The target is immunoglobulin-like and fibronectin type III domain-containing protein 1 from Clupeocephala, possibly a single domain of it: MLLVGIKKKSKVPGVMITQYVEEIPEGKSHPDFTRKPIALTIQEGKLAIFKAICVGEPYPTVTWGRNNGEVTDPEKYQPKFDPNSLEHTLEMPNIKSEQADTYKCFAVNEFGKAVVTVMLNIIEVGYKKKKAQATTETR

The starting design is a 94-residue minibinder: SEVEEDVEFYINYDLSELVHDLVDEAKSLEELLKKVKKEYIKDFKEWAEEEYEDEEDIKKAKKKLKKLDWDDALWSLESIAEYLLREKEEKEKQ

The two are predicted to dock like this:
């Protein structure tokens, strides 16, 4: 979803209808993810890392979330940011089966919000699929 | 359902597992990511030949796979790859 808070000013001949269009000031911008995480399939007990790069002026606040819980437990979730590369990462060491979920990365500033959504799939120990399935069942 | 959609649906699915599977066979980040891409392409071509009967659809799948944005896909896996290679190197020093 990409939304920009823009209101248009318009007029119709014979009827005066005024709409106000609000524009982003020069030198400012809404958040935008220029590099996005990919979905991951990771064996239980192993490492998963989601990574993203975003831009925006002022530089957005970036946070991570998931559909079926919170991304707050520091033993399970370690968000990091490298100011040199602008890489935001969510490190998830020693992945547990309950962490399988849809994850989101949010970038927010006063001019907008950007969201990327990625899936983490987890394979139980001892199970290994030899080839990717063309038709993973969707729920 | 277009072949292009099928290829995009699956390109990221097994890449992360291959990083874990292949880390012991590689000595550098570049080597690991090259092996991951190569092995995934090989596996995908085999899948396409089994999934589609029409030679033209098989050809489309293989062509689209090579034109996907591998740079973004492999970039997304770099942090996992670097972490695993560092961990492997530290174990070999012990």

The site spans several strands and loops of the target, where hydrophobic I38, L40, L47 and I49 lie alongside charged R35, K51 and E87. The binder meets it with helices 1 and 4. Every structure and outcome here is a computed prediction, untested by experiment.

Each round makes substitutions in the reference, the best design so far, and is judged against it.

## Round 1: Y13Q

What happens with Y13Q in helix 1?

Result: The calculation has no real preference, so the reference stays. Y13 hydrogen-bonds through its backbone to target T41, whereas glutamine rests against that residue, and binder N12 picks up target A39. The aromatic ring seems dispensable here.

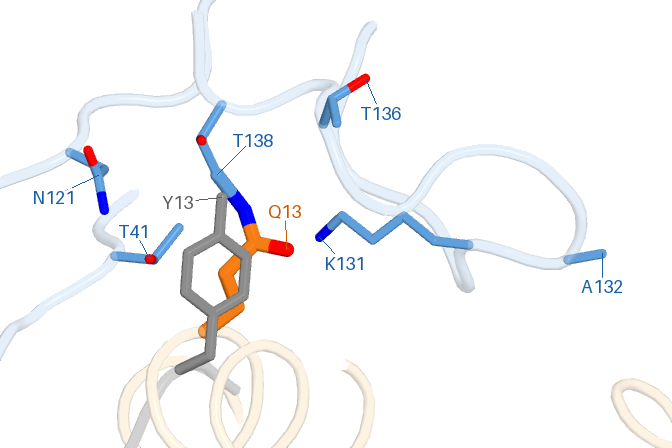
Y13Q near target T41 and N121, with the old side chain gray, the new one orange and target residues blue. Throughout, dashed lines are the polar contacts of just the one model drawn; some don't hold up in repeat predictions, and the text doesn't count them.

## Round 2: Y10L+W75Y

How does Y10L in helix 1 fare with W75Y in helix 4?

Result: The pair is disfavored by the calculation and dropped. W75 lies against target R35, K51, A52, I53 and E87, hydrogen-bonding to E87 and, through the backbone, to K51. Tyrosine keeps the E87 bond but loses A52 and the K51 bond, and the binder shifts. L10 only grazes the target, so the smaller ring at 75 is the likelier cause.

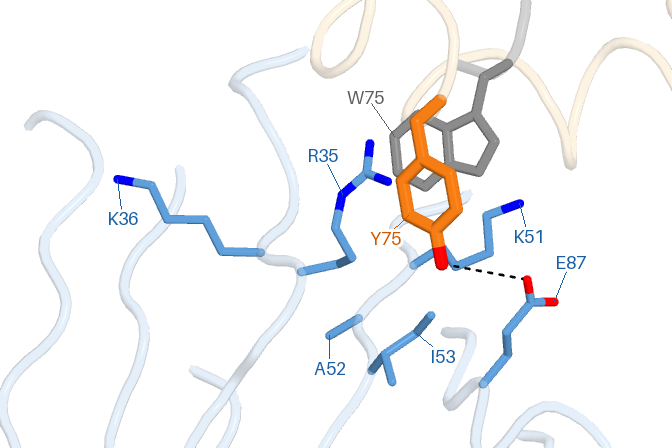
W75Y among target R35, K51, A52, I53 and E87.

## Round 3: S16E

What does S16E do in helix 1?

Result: By the model, this design is less likely to bind, and it is set aside. Serine touches target L40 and hydrogen-bonds to the T41 backbone. Glutamate gives up that bond and lies against L40 and I42 as the pose moves. Those hydrophobic neighbors probably make a poor home for a charge.

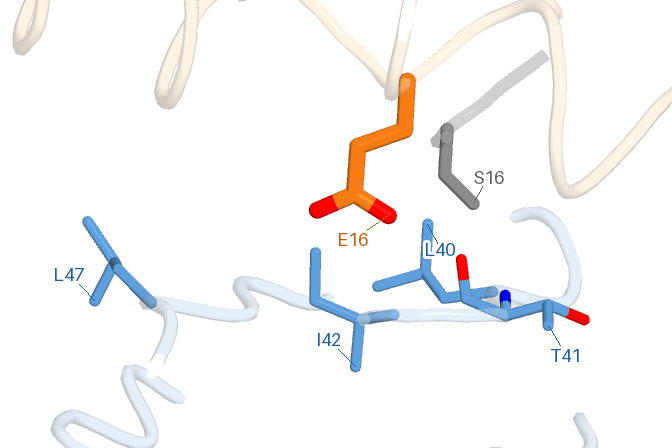
S16E beside target L40, T41 and I42.

## Round 4: E51Y+S76V

What about E51Y in helix 2 with S76V in helix 4?

Result: The calculation sees little difference, and neither is kept. The new tyrosine reaches the target's tail at K130 through A132. Valine still touches target I38 but cannot make serine's hydrogen bond to the K36 backbone. In the shifted pose, binder S16 and H20 also lose hydrogen bonds, so gains and losses may cancel.

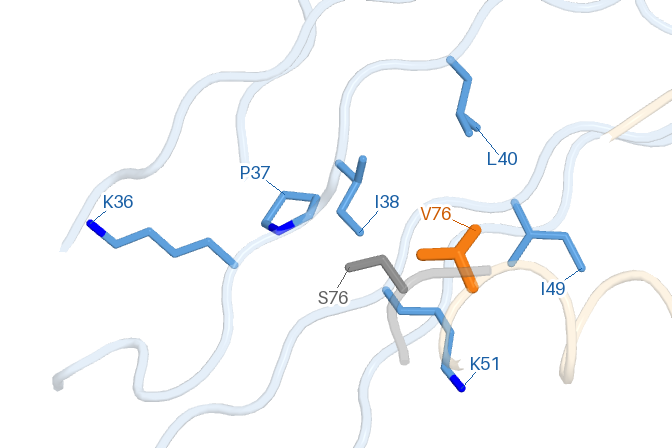
S76V near target K36, P37 and I38.

## Round 5: E50Q+Y83P

How does the design respond to E50Q in helix 2 plus Y83P in helix 4?

Result: The calculation disfavors the combination, leaving the reference unchanged. Binder position 50 has no lasting contact either way. Y83 rests on target L47, which proline hardly reaches, and the binder moves, separating its I80 from target I49. Proline lacks a backbone NH and may distort this stretch of helix.

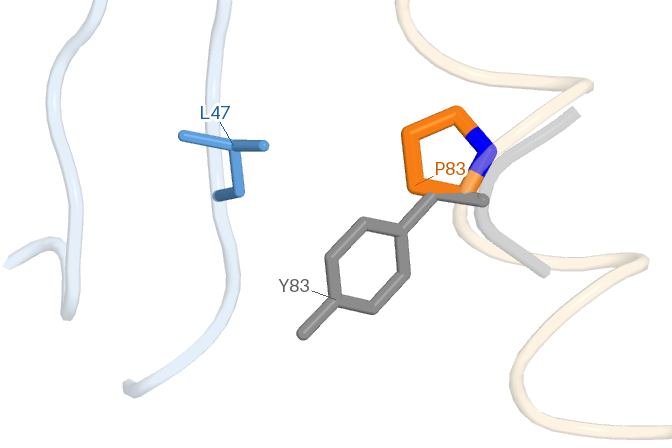
Y83P near target L47, with the old binder laid onto the new pose.

## Round 6: S16P+D72E

What comes of S16P in helix 1 and D72E in helix 4?

Result: The pair is favored by the calculation and becomes the reference. Proline sits against target L40 and I42, while the longer E72 preserves the salt bridge to target R35. The pose shifts, bringing binder Y10 and D14 to target K129 but costing S76 its hydrogen bond to target K36.

Both proline and round 3's glutamate give up serine's bond to target T41, so that bond appears optional. A nonpolar ring plausibly suits this patch better than a charge, though D72E may share the credit.

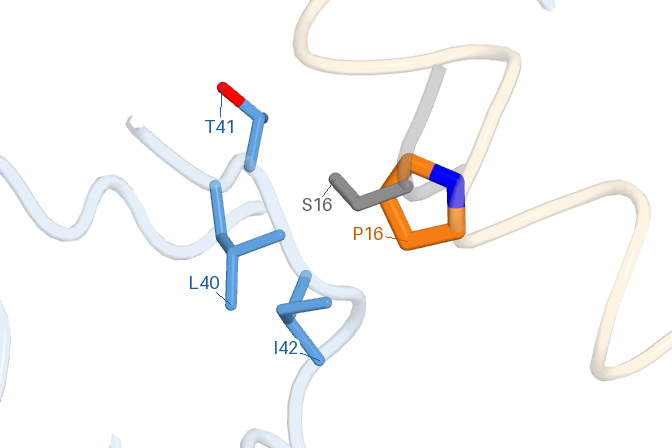
S16P beside target L40, T41 and I42.

## Round 7: Y10E+L84K

What follows from Y10E in helix 1 with L84K in helix 4?

Result: The design is about as likely to bind, by the model, and the reference holds. At binder position 10, a salt bridge to target K129 replaces a hydrogen bond. K84 gives up most of leucine's contact with target L47, perhaps offsetting any benefit from the charge pair.

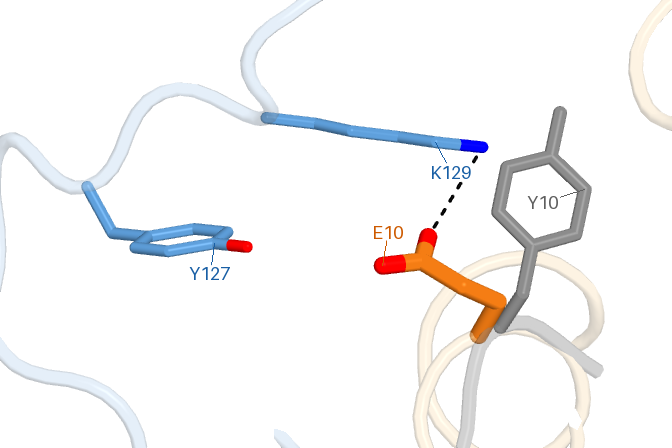
Y10E near target Y127 and K129.

## Round 8: S76N

How does S76N play out in helix 4?

Result: The model finds this design more likely to bind, and it is the new reference. Serine by now only touches target I38. Asparagine rests against P37 and I38 and hydrogen-bonds to the backbone at K36 and I38. Its longer reach and an amide that both donates and accepts hydrogen bonds seem well matched to this loop.

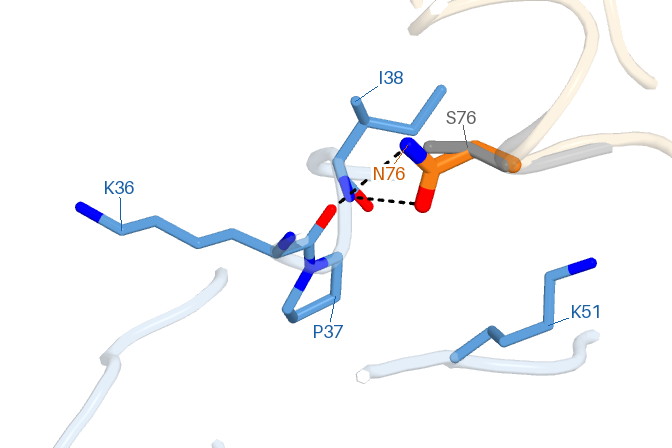
S76N beside target K36, P37 and I38.

## Round 9: E53K

What is the effect of E53K, in a binder loop?

Result: The prediction is essentially unchanged, and the substitution is not kept. Neither side chain holds a contact with the target, which probably explains why reversing the charge matters so little.

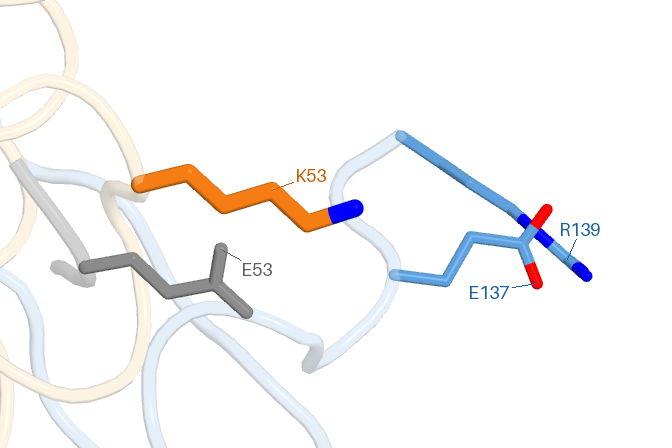
E53K with target E137 and R139.

## Round 10: N12S+E53L

How about N12S in helix 1 with E53L in the loop?

Result: The calculation neither favors nor disfavors the pair, so the reference remains. Serine trades asparagine's contact with target A39 for L40 and adds a hydrogen bond to T41. The backbone-to-backbone bond with T41 survives, and may matter more than those details. L53 stays out of the interface.

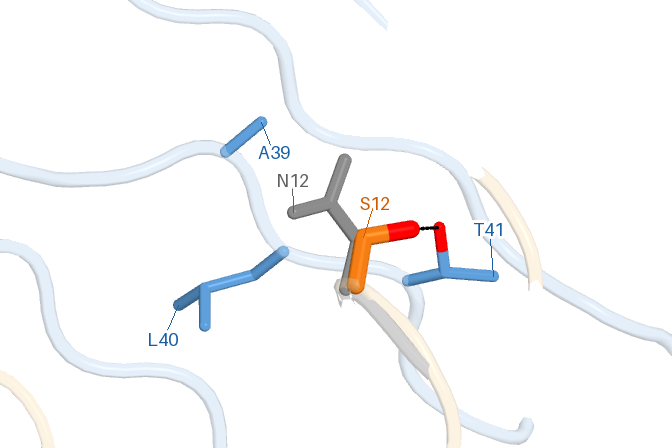
N12S near target A39, L40 and T41.

## Round 11: E53R+W75R

What happens when the loop takes E53R and helix 4 takes W75R?

Result: The pair is strongly disfavored and discarded. The model cannot place the binder with confidence, leaving no new contacts to read. Since binder position 53 tolerates lysine, suspicion falls on W75R, which removes a broad ring and would put positive charge beside target R35 and K51.

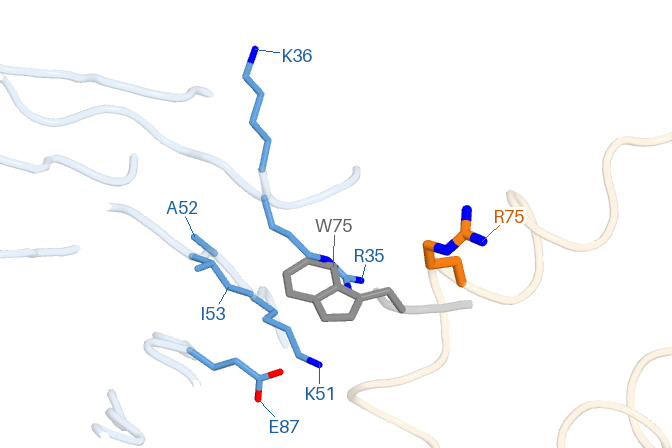
W75R with target R35, K51, I53 and E87.

## Round 12: S79N

Where does S79N in helix 4 leave the design?

Result: It is less likely to bind, by the model, and is not carried forward. Asparagine keeps serine's contact with target I49 and adds packing and a hydrogen bond with K51. The contacts do not explain the decline.

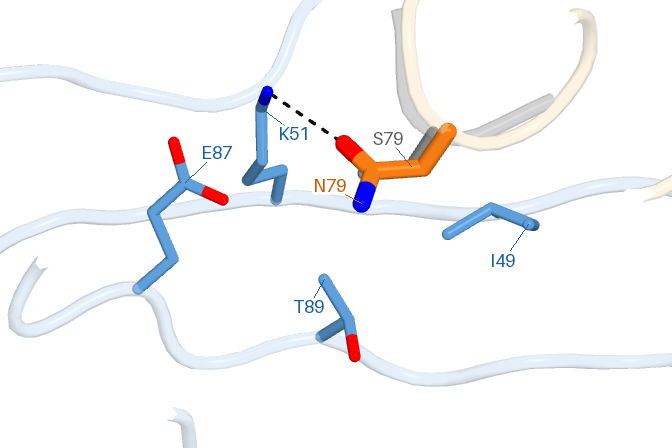
S79N near target I49 and K51.

## Round 13: E50Y

What does E50Y bring to helix 2?

Result: The calculation rates it level with the reference, which stays. Glutamate brushes target K131 and A132, while tyrosine settles against Q133. As in round 4, a ring on the target's tail brings no evident gain.

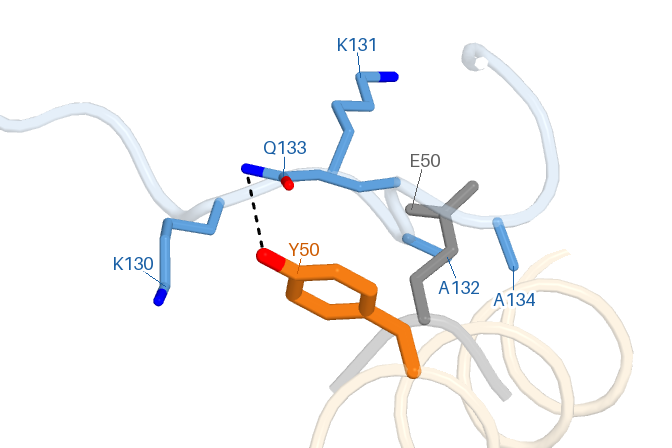
E50Y near target K131, A132 and Q133.

## Round 14: E53W+Y83D

How do E53W in the loop and Y83D in helix 4 fare together?

Result: By the model, binding becomes much less likely, and both are dropped. W53 makes no lasting contact. Y83 covers target L47, I49 and E91, whereas aspartate loses I49 and puts negative charge close to E91. Repulsion and lost packing probably account for the fall.

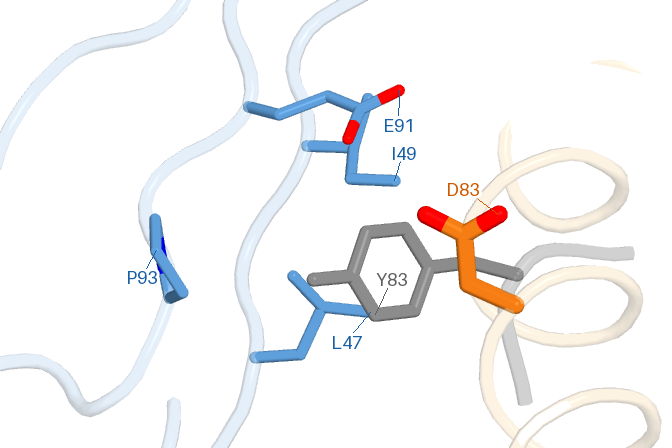
Y83D near target L47, I49 and E91.

## Round 15: Y13M+Y83K

What about Y13M in helix 1 with Y83K in helix 4?

Result: The calculation favors this pair, which becomes the reference. Methionine keeps tyrosine's contacts with target T41 and I123 and extends to Y127 and K129. Lysine rests on target L47 and forms a salt bridge with E91, although it also nears the target's positive K80.

Both K83 and round 14's D83 lose target I49, so the contrast suggests that charge matters here. Still, the gain cannot be divided between Y13M and Y83K.

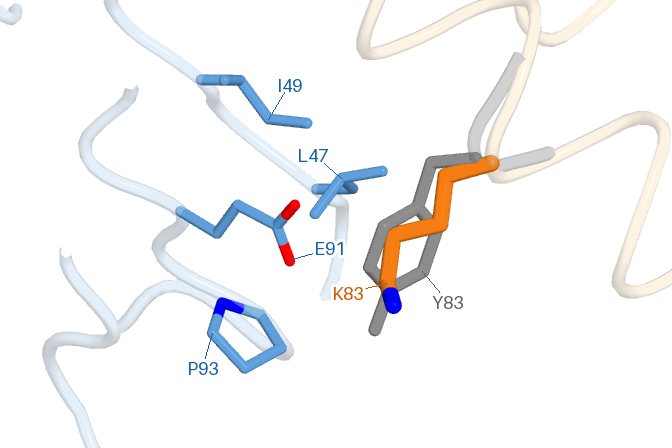
Y83K near target L47, I49 and E91.

## Round 16: Y40F

What does Y40F do in helix 2?

Result: The design is more likely to bind, by the model, and takes over as the reference. Neither ring holds a target contact, though binder P16 regains its contact with target L40. Removing the hydroxyl may adjust the binder's own packing, but the contacts give no direct explanation.

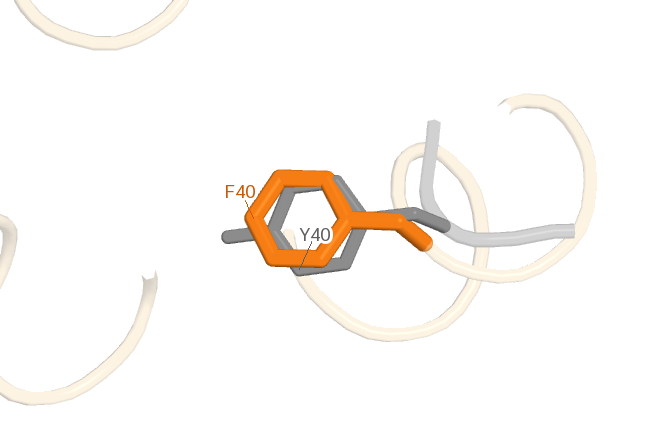
Y40F, with no target residue close enough to be drawn.

## Round 17: A73V+K93Q

What comes of A73V and K93Q, both in helix 4?

Result: The calculation barely distinguishes this design from the reference, so neither is kept. Valine, like alanine, only skims target I38, and binder position 93 stays clear of the interface. New contacts from binder F9 to target Y127 and binder N12 to target L40 bring no apparent benefit.

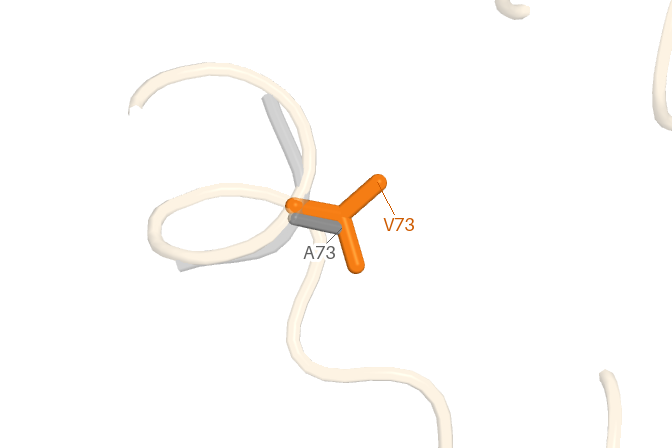
A73V, with no target residue near enough to be shown.

## Round 18: N12Q+H20N

How does helix 1 respond to N12Q+H20N?

Result: The pair is disfavored by the calculation and left out. Glutamine hydrogen-bonds to target T41 but loses the backbone-to-backbone bond and the contact with A39. H20 lies against target K46 and L47 and bonds to the L47 backbone, whereas the smaller asparagine only grazes K46. Binder W75 also loses target E87. Either substitution could be responsible.

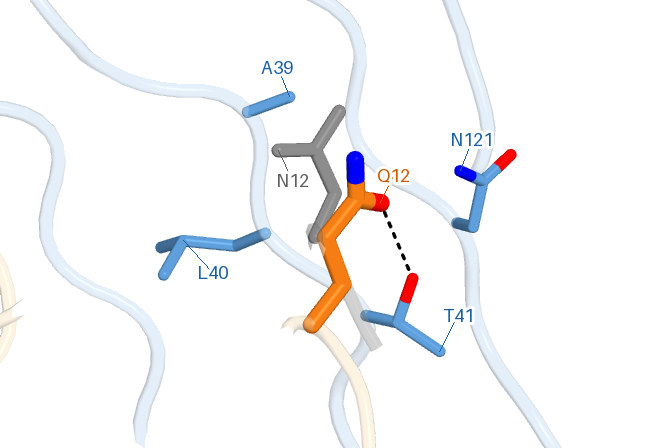
N12Q near target A39, L40 and T41.

## What the target wants

The best design is the round 16 reference, carrying Y13M+S16P+Y40F+D72E+S76N+Y83K. The calculation strongly favors it over the start and is confident in its interface.

Its sequence is: SEVEEDVEFYINMDLPELVHDLVDEAKSLEELLKKVKKEFIKDFKEWAEEEYEDEEDIKKAKKKLKKLDWDEALWNLESIAEKLLREKEEKEKQ

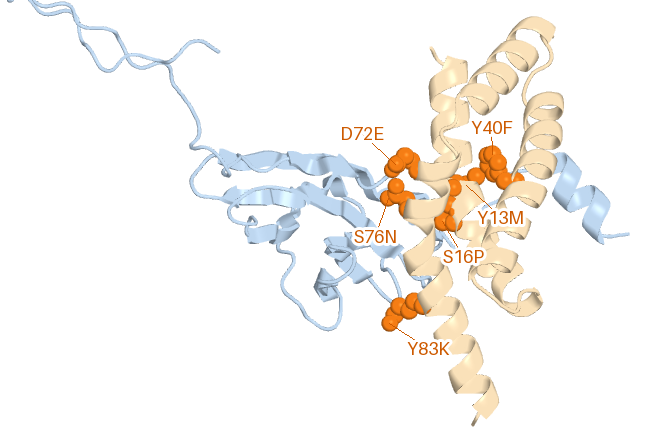
The final complex, with the target pale blue, the binder pale orange and side chains that differ from the start as orange spheres.

On binder helix 4, the predictions favor tryptophan at 75, spread across target R35, K51, A52, I53 and E87, and asparagine at 76 to bond with the target's loop backbone. They prefer serine to asparagine at 79, beside target I49, and favor a design with lysine at 83, facing target E91. Acidic residues at binder 72 and 78 pair with target R35 and K51, though neither charge is tested by removal.

On helix 1, the favored design has a small polar residue at 12 that preserves backbone pairing with target T41, methionine at 13 reaching target I123 and Y127, proline at 16 against target L40 and I42, and histidine at 20 against target L47. Away from the interface, phenylalanine is preferred to tyrosine at binder position 40.

The predictions argue against glutamate at binder position 16 and, from paired substitutions, against tyrosine or arginine at 75, aspartate or proline at 83, and N12Q+H20N. Extra contacts alone are no guarantee of a better prediction, whether at the target's tail or in the heart of the site.